The target was a GNAT family acetyltransferase from Pseudomonadota, or possibly one domain of it: MDEKHAKQIAELLNEHNKLVVHYDAEKVLQSAENYLYEVTESGDVAACLELKRMQWYQFEVDHLTVHDDFLRRGYGQKLLDQAEKKAVTENGRLLQCTIRRDNAASEGLFAKCAFNRVGEFFYPLSGNNVGVWQKVISPAR

The starting design was a minibinder of 73 residues: GRREPILIAFLDGGELRVFVAAVIEVSDDYVEVYHNVDGVGDEVEVDEHSERAIIYYDDEDVVAIVFRKPINN

This is the structural model for those sequences.
């Protein structure tokens, strides 16, 4: 990951998150191996996500973000497919994410990608109900 | 074997994380679980790699303990 893409990823995250954490290129580069992203023919980042191995057999998908100019072009699904392939290659058995219950667009995308909501809880710090979504990604055995 | 899964939401360095576990015992002050369990959707398997843990309800990093039930088969 070069510094140009790291800066563009940081800008995407800051523009589309409710500013809980400020991102810069250095913060992104410190975790560069966890980022998956799509680049346009002009060399600009169109979409990104962070894929983190949990200490157990699960991988967590965080911060899936698509640039406004590239919405509804399949970038979100493409990145989730890439995340699954990477997790399977690294012997993952479960993909997981959390999605606020008021985020219908994300719920629709993850459902379309075969994730299921398996639980829900109230998160006091945000005041929101949060759904836990999972996809079983067992290797064929 | 197979056990009913639960979800434990907790803070790890201020970040919200959720893991899957299998219940061993529910007490007034804690739940004892296996973590690192082998699971497929509605059920989890405990194997030789699974580890026991005690989750105290008053732990400030524990956000929620969610019992997943396939209530309507």
């Amino acid at each position: 990951m070069d510094e140009k893409h790291a800066k563009q990823i940081a800008e995407l995250l800051n523009e589309h998150n409710k500013l809980v954490v400020h991102y810069d290129a250095e913060k992104v580069l410190q975790s560069a191996e966890n980022y998956l992203y799509e680049v346009t023919e002009s060399g600009d980042v169109a979409a990104c996500l962070e894929l983190k191995r949990m200490q157990w057999y699960q991988f967590e998908v965080d911060h899936l973000t698509v640039h406004d100019d590239f919405l509804r072009r399949g970038y979100g699904q493409k990145l989730l497919d890439q995340a699954e392939k990477k997790a399977v290659t690294e012997n993952g058995r479960l993909l997981q994410c959390t999605i606020r219950r008021d985020n219908a667009a994300s719920e629709g995308l993850f459902a379309k990608c075969a994730f299921n909501r398996v639980g829900e809880f109230f998160y006091p710090l945000s005041g929101n109900n949060v759904g836990v979504w999972q996809k079983v990604i067992s290797p064929a055995r | 074997g197979r056990r009913e899964p639960i979800l434990i939401a907790f803070l790890d360095g201020g970040e919200l994380r959720v893991f899957v576990a299998a219940v061993i015992e529910v007490s007034d002050d804690y739940v004892e679980v296996y973590h690192n369990v082998d699971g497929v959707g509605d059920e989890v398997e405990v194997d030789e790699h699974s580890e026991r843990a005690i989750i105290y309800y008053d732990d400030e990093d524990v956000v929620a303990i969610v019992f997943r039930k396939p209530i309507n088969n």

The site lay mostly on the target's strands and mixed nonpolar side chains, such as Phe121, Tyr123 and Val132, with polar ones. The binder's second strand ran along it, with Val18 making backbone hydrogen bonds to target Gln58 and Gln96. Binder Ala9, Leu16, Val18, Val63 and Ala64 gathered around target Phe121, while binder Arg17 and Asp38 formed salt bridges with target Glu60 and Arg93, respectively.

All structures and binding outcomes here were computed, not measured. Each candidate carried mutations in the binder and was compared with the reference, the best design up to that point.

## Candidate 1: position 64

As for alanine 64 to tyrosine, the binder ended up with far worse predicted binding. Ala64, on the binder's seventh strand, had rested against target Phe121. The tyrosine variant could not be placed on the target with confidence, so its contacts were unknown. Probably a space suited to a methyl group could not hold an aromatic ring.

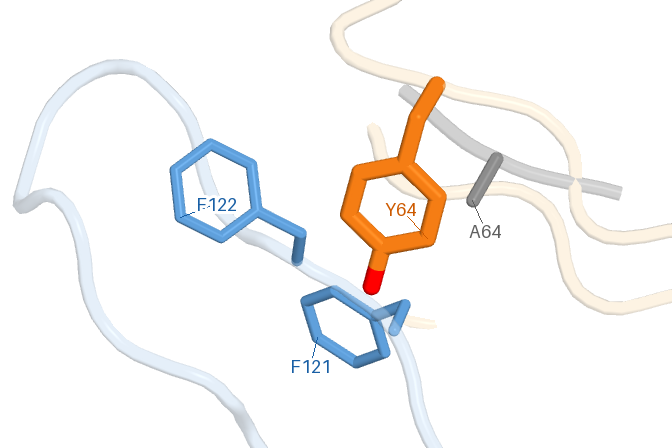
Alanine 64 to tyrosine beside target Phe121 and Phe122, with the old side chain gray, the new one orange and target residues blue. Only one of the repeated predictions is pictured each time, with dashes for its possible hydrogen bonds; a bond that most other predictions lack is treated as absent in the text.

## Candidate 2: positions 17 and 41

The variant assessed here combined arginine 17 to alanine with glycine 41 to isoleucine, and its predicted binding was on par with the reference. Binder Arg17 had paired with target Glu60 and leaned on Met54, but also sat near the like charge of target Lys52. Alanine gave up both attraction and repulsion, which may have roughly cancelled. Ile41, in a binder loop, only grazed target Val118 and Gln134. Neither mutation was kept.

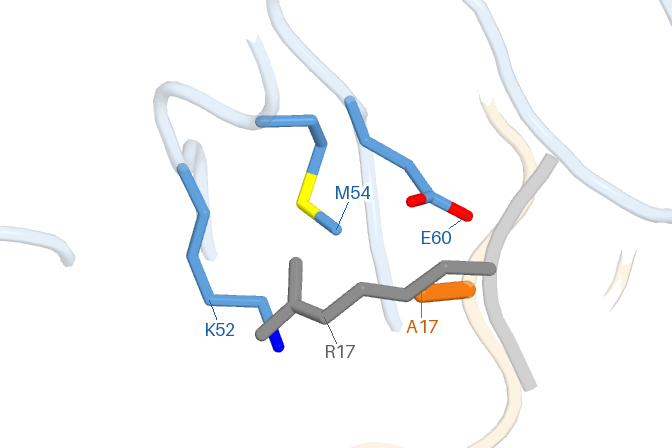
Arginine 17 to alanine, with target Lys52, Met54 and Glu60.

## Candidate 3: positions 17 and 18

Swapped into the reference, arginine 17 to valine and valine 18 to arginine impaired modelled binding. No reliable pose emerged. Since losing binder Arg17 had been tolerated in candidate 2, suspicion fell on position 18, where valine had nestled against target Gln96, Phe121 and Val132. Burying a long, charged side chain there would be costly.

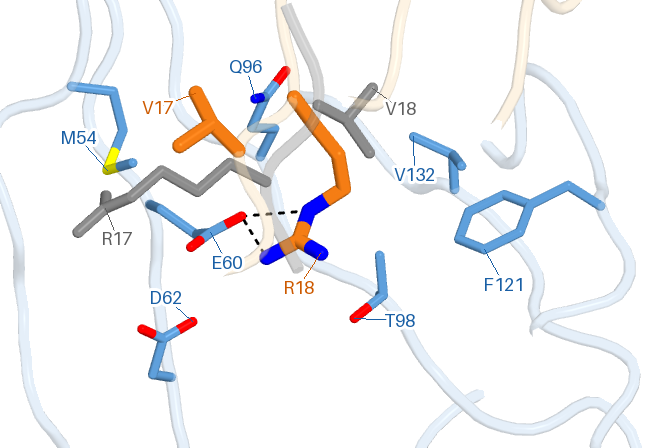
Arginine 17 to valine and valine 18 to arginine, with target Met54, Glu60, Gln96, Phe121 and Val132.

## Candidate 4: positions 9 and 38

In silico, alanine 9 to threonine with aspartate 38 to threonine was expected to lower affinity. On the binder's first strand Ala9 had touched target Phe121, and on its fourth Asp38 had paired with target Arg93. The variant's placement was uncertain, but crowding of the ring, loss of the salt bridge or both could have been responsible.

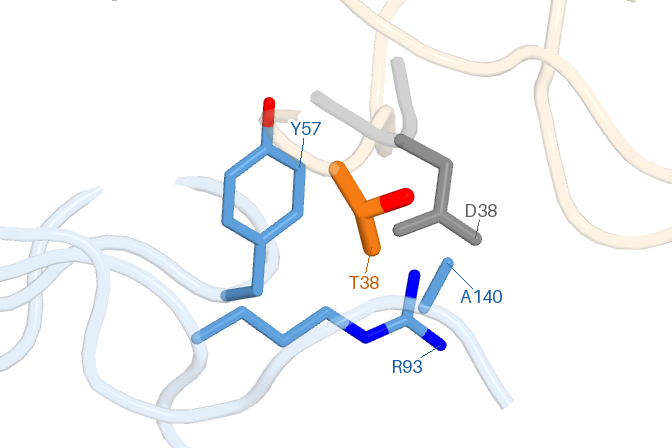
Aspartate 38 to threonine, with target Tyr57, Arg93 and Ala140.

## Candidate 5: position 16

Here is what leucine 16 to glutamine did to this binder: it lowered predicted affinity. Leu16, on the binder's second strand, had lain against target Phe121 and Tyr123. Glutamine yielded no dependable pose. Because it is similar in size but polar, the result suggested that these rings favored a hydrophobic partner.

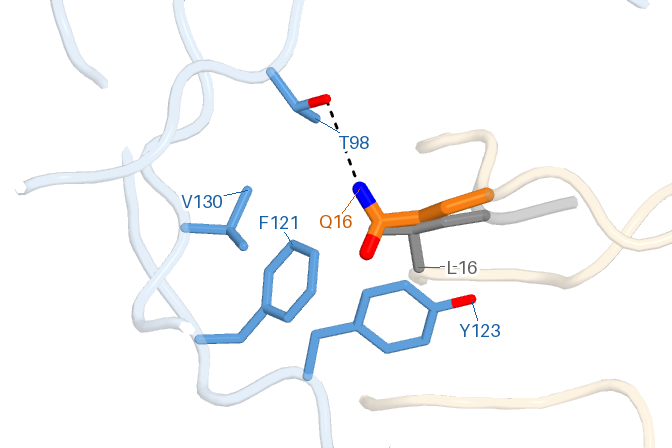
Leucine 16 to glutamine, with target Thr98, Phe121, Tyr123 and Val130.

## Candidate 6: positions 9 and 20

As for alanine 9 to leucine with valine 20 to tyrosine, the binder was predicted to bind worse. Binder Ala9 had met target Phe121, while binder Val20 had only brushed target Gln58, Leu94, Gln96 and Gln134. Both mutations added bulk, so crowding was plausible, but the complex was too uncertain to show where.

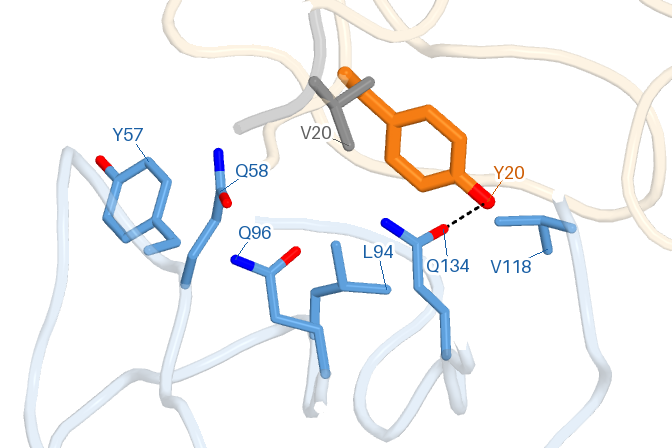
Valine 20 to tyrosine, with target Gln58, Leu94, Gln96 and Gln134.

## Candidate 7: position 64

This time the variant was alanine 64 to leucine, and its computed binding was weaker than that of the reference, still the starting design. Like tyrosine, leucine left the binder without a trustworthy pose, though the penalty was smaller. With both an aliphatic and an aromatic replacement disfavored, the contact with target Phe121 appeared to depend on a small side chain.

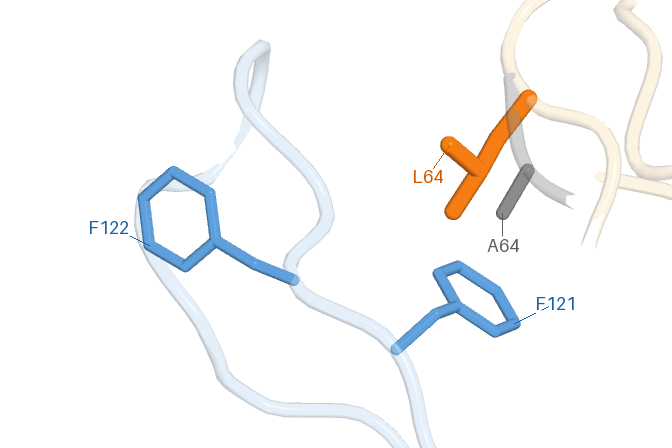
Alanine 64 to leucine, with target Phe121 and Phe122.

## Candidate 8: positions 19 and 39

Introduced into the reference, phenylalanine 19 to asparagine and glycine 39 to valine boosted predicted binding. Binder Phe19 had scarcely reached target Gln58 and Gln96, whereas asparagine settled against target Trp56. Gly39, on the binder's fourth strand, had made no lasting contact, whereas valine met target Leu94 and Val136. Binder Asp38 also gained contact with target Ala140.

Valine suits strands and can cover nonpolar surface that glycine leaves bare, although neither mutation was tested alone. Both were carried forward in the new reference.

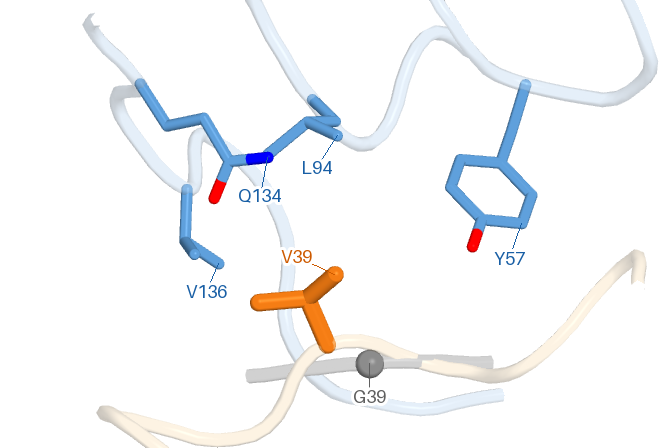
Glycine 39 to valine, with target Tyr57, Leu94, Gln134 and Val136.

## Candidate 9: position 37

In silico, valine 37 to leucine was expected to lower affinity sharply. Val37, in a binder loop, had made a backbone hydrogen bond to target Tyr57, and the variant had no credible pose. Leucine offers the same backbone groups, so that contact alone did not explain so large a loss.

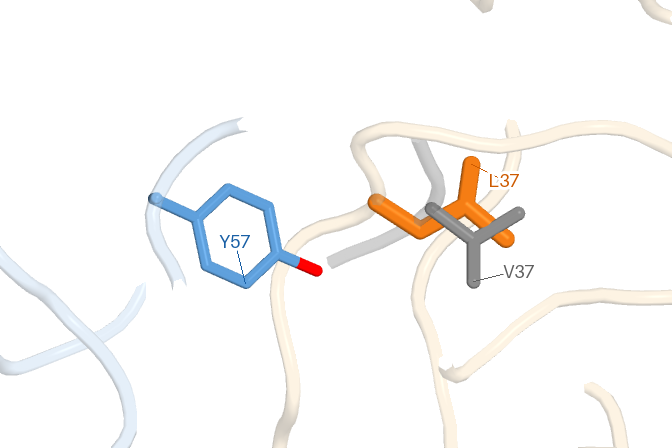
Valine 37 to leucine, with target Tyr57.

## Candidate 10: positions 36 and 64

Here is what asparagine 36 to leucine and alanine 64 to phenylalanine did together: they greatly lowered predicted affinity. The binder's loop residue Asn36 had lain against target Trp56 and made a backbone hydrogen bond to target Arg141. The new contacts could not be established. Another large residue facing target Phe121 fitted the earlier pattern at position 64, though the loop mutation may have contributed.

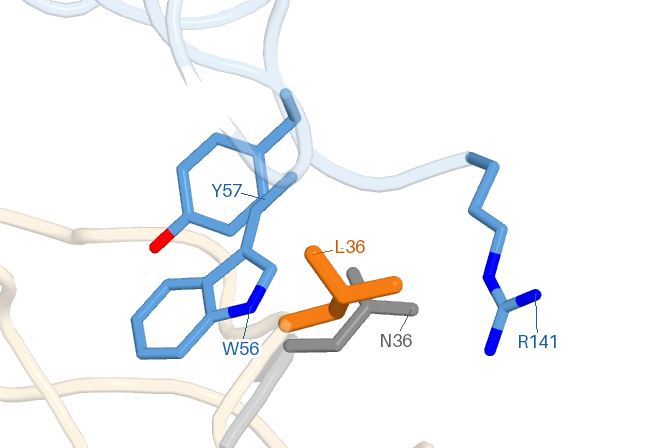
Asparagine 36 to leucine, with target Trp56, Tyr57 and Arg141.

## Candidate 11: position 18

As for valine 18 to leucine, the binder ended up with far worse modelled binding. Binder Val18 had combined backbone hydrogen bonds to target Gln58 and Gln96 with packing against Gln96 and Val132. Leucine gave no convincing pose despite being hydrophobic too. Shape probably mattered, since valine is compact and branches next to the backbone, while leucine reaches farther out.

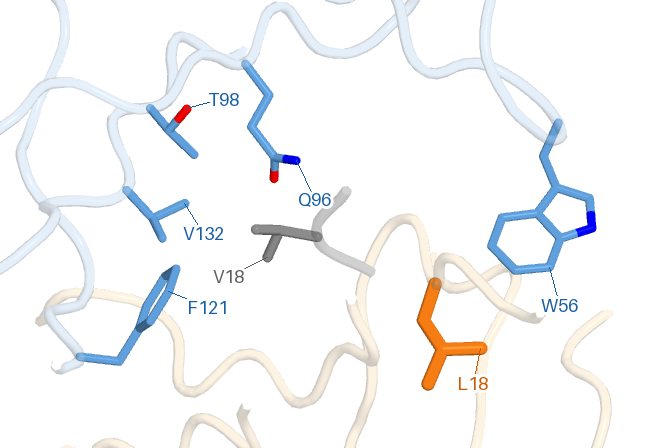
Valine 18 to leucine, laid onto the earlier design's pose, with target Gln96, Thr98, Phe121 and Val132.

## Candidate 12: position 19

The variant assessed here was asparagine 19 to tyrosine, and its predicted binding was stronger than that of the reference. Asparagine had touched target Trp56, whereas tyrosine lay against target Met54 and Gln55. Binder Val20 gained backbone hydrogen bonds to target Gln55 and Gln58, and binder Val18 regained target Phe121.

In exchange, binder His35, Val37 and Asp38 lost their respective contacts with target Trp56, Tyr57 and Ala140. A better seated second strand apparently outweighed those losses, and this candidate became the reference.

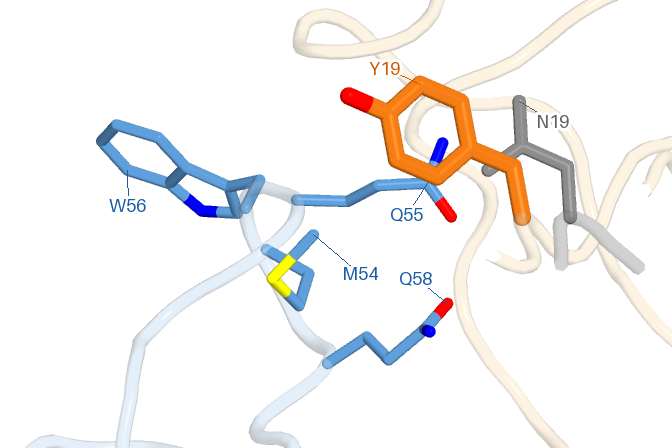
Asparagine 19 to tyrosine, with target Met54, Gln55, Trp56 and Gln58.

## Candidate 13: positions 18 and 39

Swapped into the reference, valine 18 to aspartate and valine 39 to tryptophan severely impaired computed binding. Binder Val18 had fitted against target Gln96, Phe121 and Val132, and binder Val39 against target Leu94. The variant could not be positioned reliably. A buried charge at position 18 was a likely cause, but the bulk of tryptophan could also have interfered.

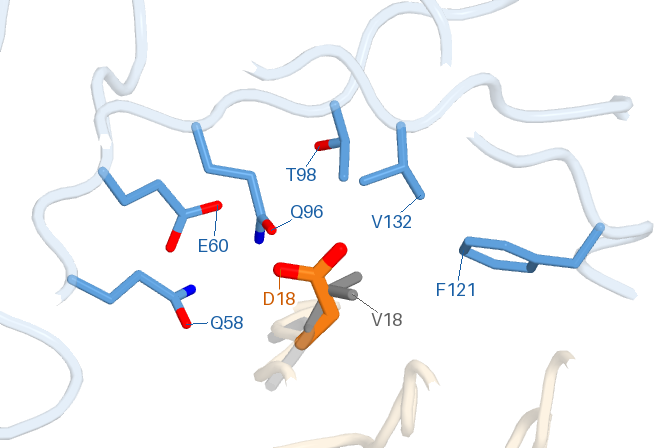
Valine 18 to aspartate, laid onto the earlier design's pose, with target Gln58, Glu60, Gln96, Phe121 and Val132.

## Candidate 14: positions 19 and 20

In silico, tyrosine 19 to isoleucine with valine 20 to leucine was expected to raise affinity greatly. Binder Ile19 kept the contact with target Gln55 but not Met54, and binder Leu20 kept the backbone hydrogen bond to target Gln58 but not Gln55. The gains lay elsewhere: binder His35 hydrogen-bonded to target Gln55, binder Val39 made a backbone hydrogen bond to target Arg93, and binder Arg68 leaned on target Val118.

The local contacts did not explain the size of the improvement, though the aliphatic pair may have let the whole binder sit better. Both mutations entered the reference.

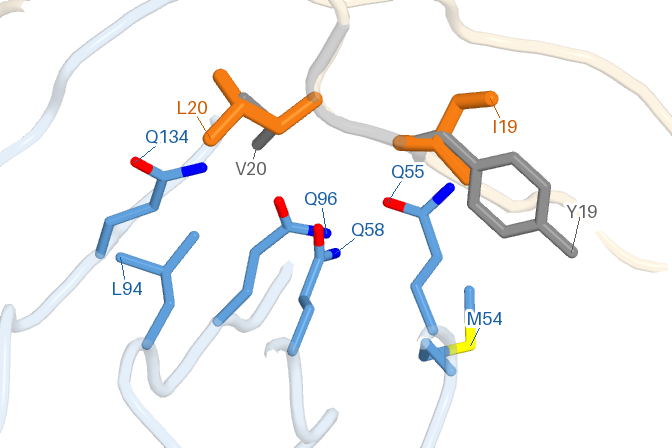
Tyrosine 19 to isoleucine and valine 20 to leucine, with target Met54, Gln55, Gln58, Leu94, Gln96 and Gln134.

## Candidate 15: positions 11 and 68

Here is what leucine 11 to methionine and arginine 68 to methionine did: they lowered predicted affinity steeply. On the binder's first strand, Met11 retained target Tyr123 but lost Leu125. In a binder loop, Met68 stayed against target Val118 but lacked arginine's hydrogen bond to target Gln134.

Packing against target Asn116, Val118 and Val136 was also lost elsewhere. New contacts, including a salt bridge from binder Glu15 to target Lys52, evidently did not compensate. Either mutation could have driven the decline.

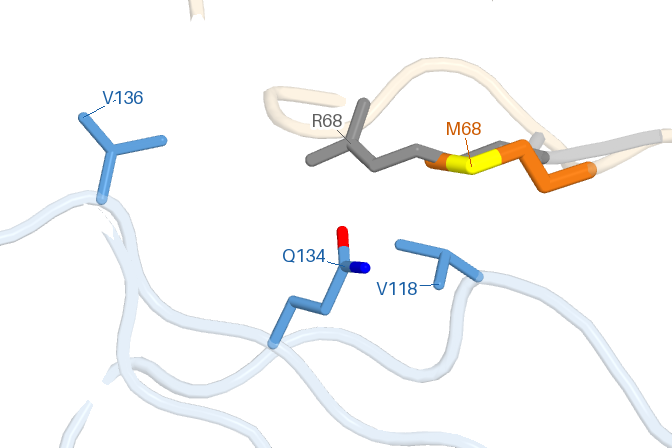
Arginine 68 to methionine, with target Val118, Gln134 and Val136.

## Candidate 16: positions 20 and 49

As for leucine 20 to asparagine with histidine 49 to leucine, the binder was predicted to bind far worse. Binder Asn20 hydrogen-bonded to target Gln58, Gln96 and Gln134, while Leu49, in a binder loop, still touched target Trp56 but lost histidine's hydrogen bond to it. Binder Val18 no longer packed against target Gln96, and binder His35 and Val39 lost their bonds to target Gln55 and Arg93.

New hydrogen bonds must repay the cost of stripping water from polar groups, and these may not have done so. The mutations' separate effects remained unknown.

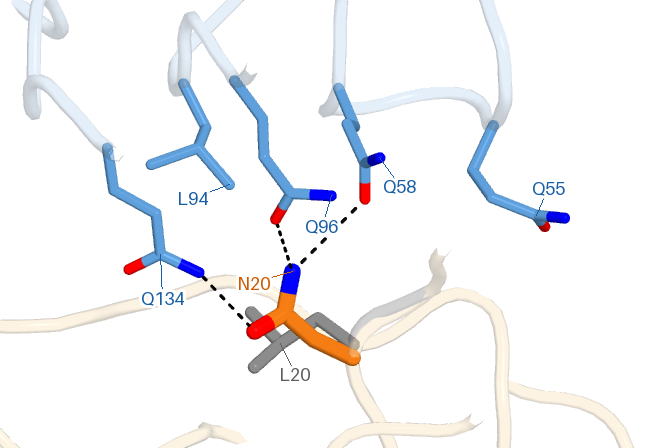
Leucine 20 to asparagine, with target Gln55, Gln58, Leu94, Gln96 and Gln134.

## What the predictions favored

The best design overall was candidate 14: GRREPILIAFLDGGELRVILAAVIEVSDDYVEVYHNVDVVGDEVEVDEHSERAIIYYDDEDVVAIVFRKPINN

It differed from the start by phenylalanine 19 to isoleucine, valine 20 to leucine and glycine 39 to valine. Its predicted binding was far stronger, and its interface was modelled with confidence.

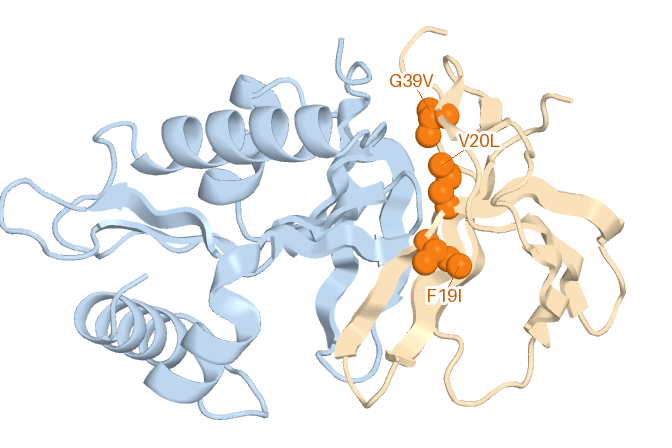
The whole final complex, with the target pale blue, the binder pale orange and side chains that differ from the start as orange spheres.

The predictions favored a binder whose second strand made backbone hydrogen bonds to target Gln58 and Gln96, with closely fitted nonpolar side chains around target Phe121 and Tyr123. Single mutations gave the clearest preferences in the binder: leucine at 16, valine at 18 and 37, and alanine at 64. Paired mutations supported isoleucine at 19 with leucine at 20 and, less directly, valine at 39 facing target Leu94 and Val136.

More tentatively, they favored keeping binder Ala9 and Leu11, along with the polar links from binder Asp38, His49 and Arg68 to target Arg93, Trp56 and Gln134. Binder Arg17 seemed dispensable. The changes to avoid were bulk at 64, a polar residue at 16, and charge or extra length at 18.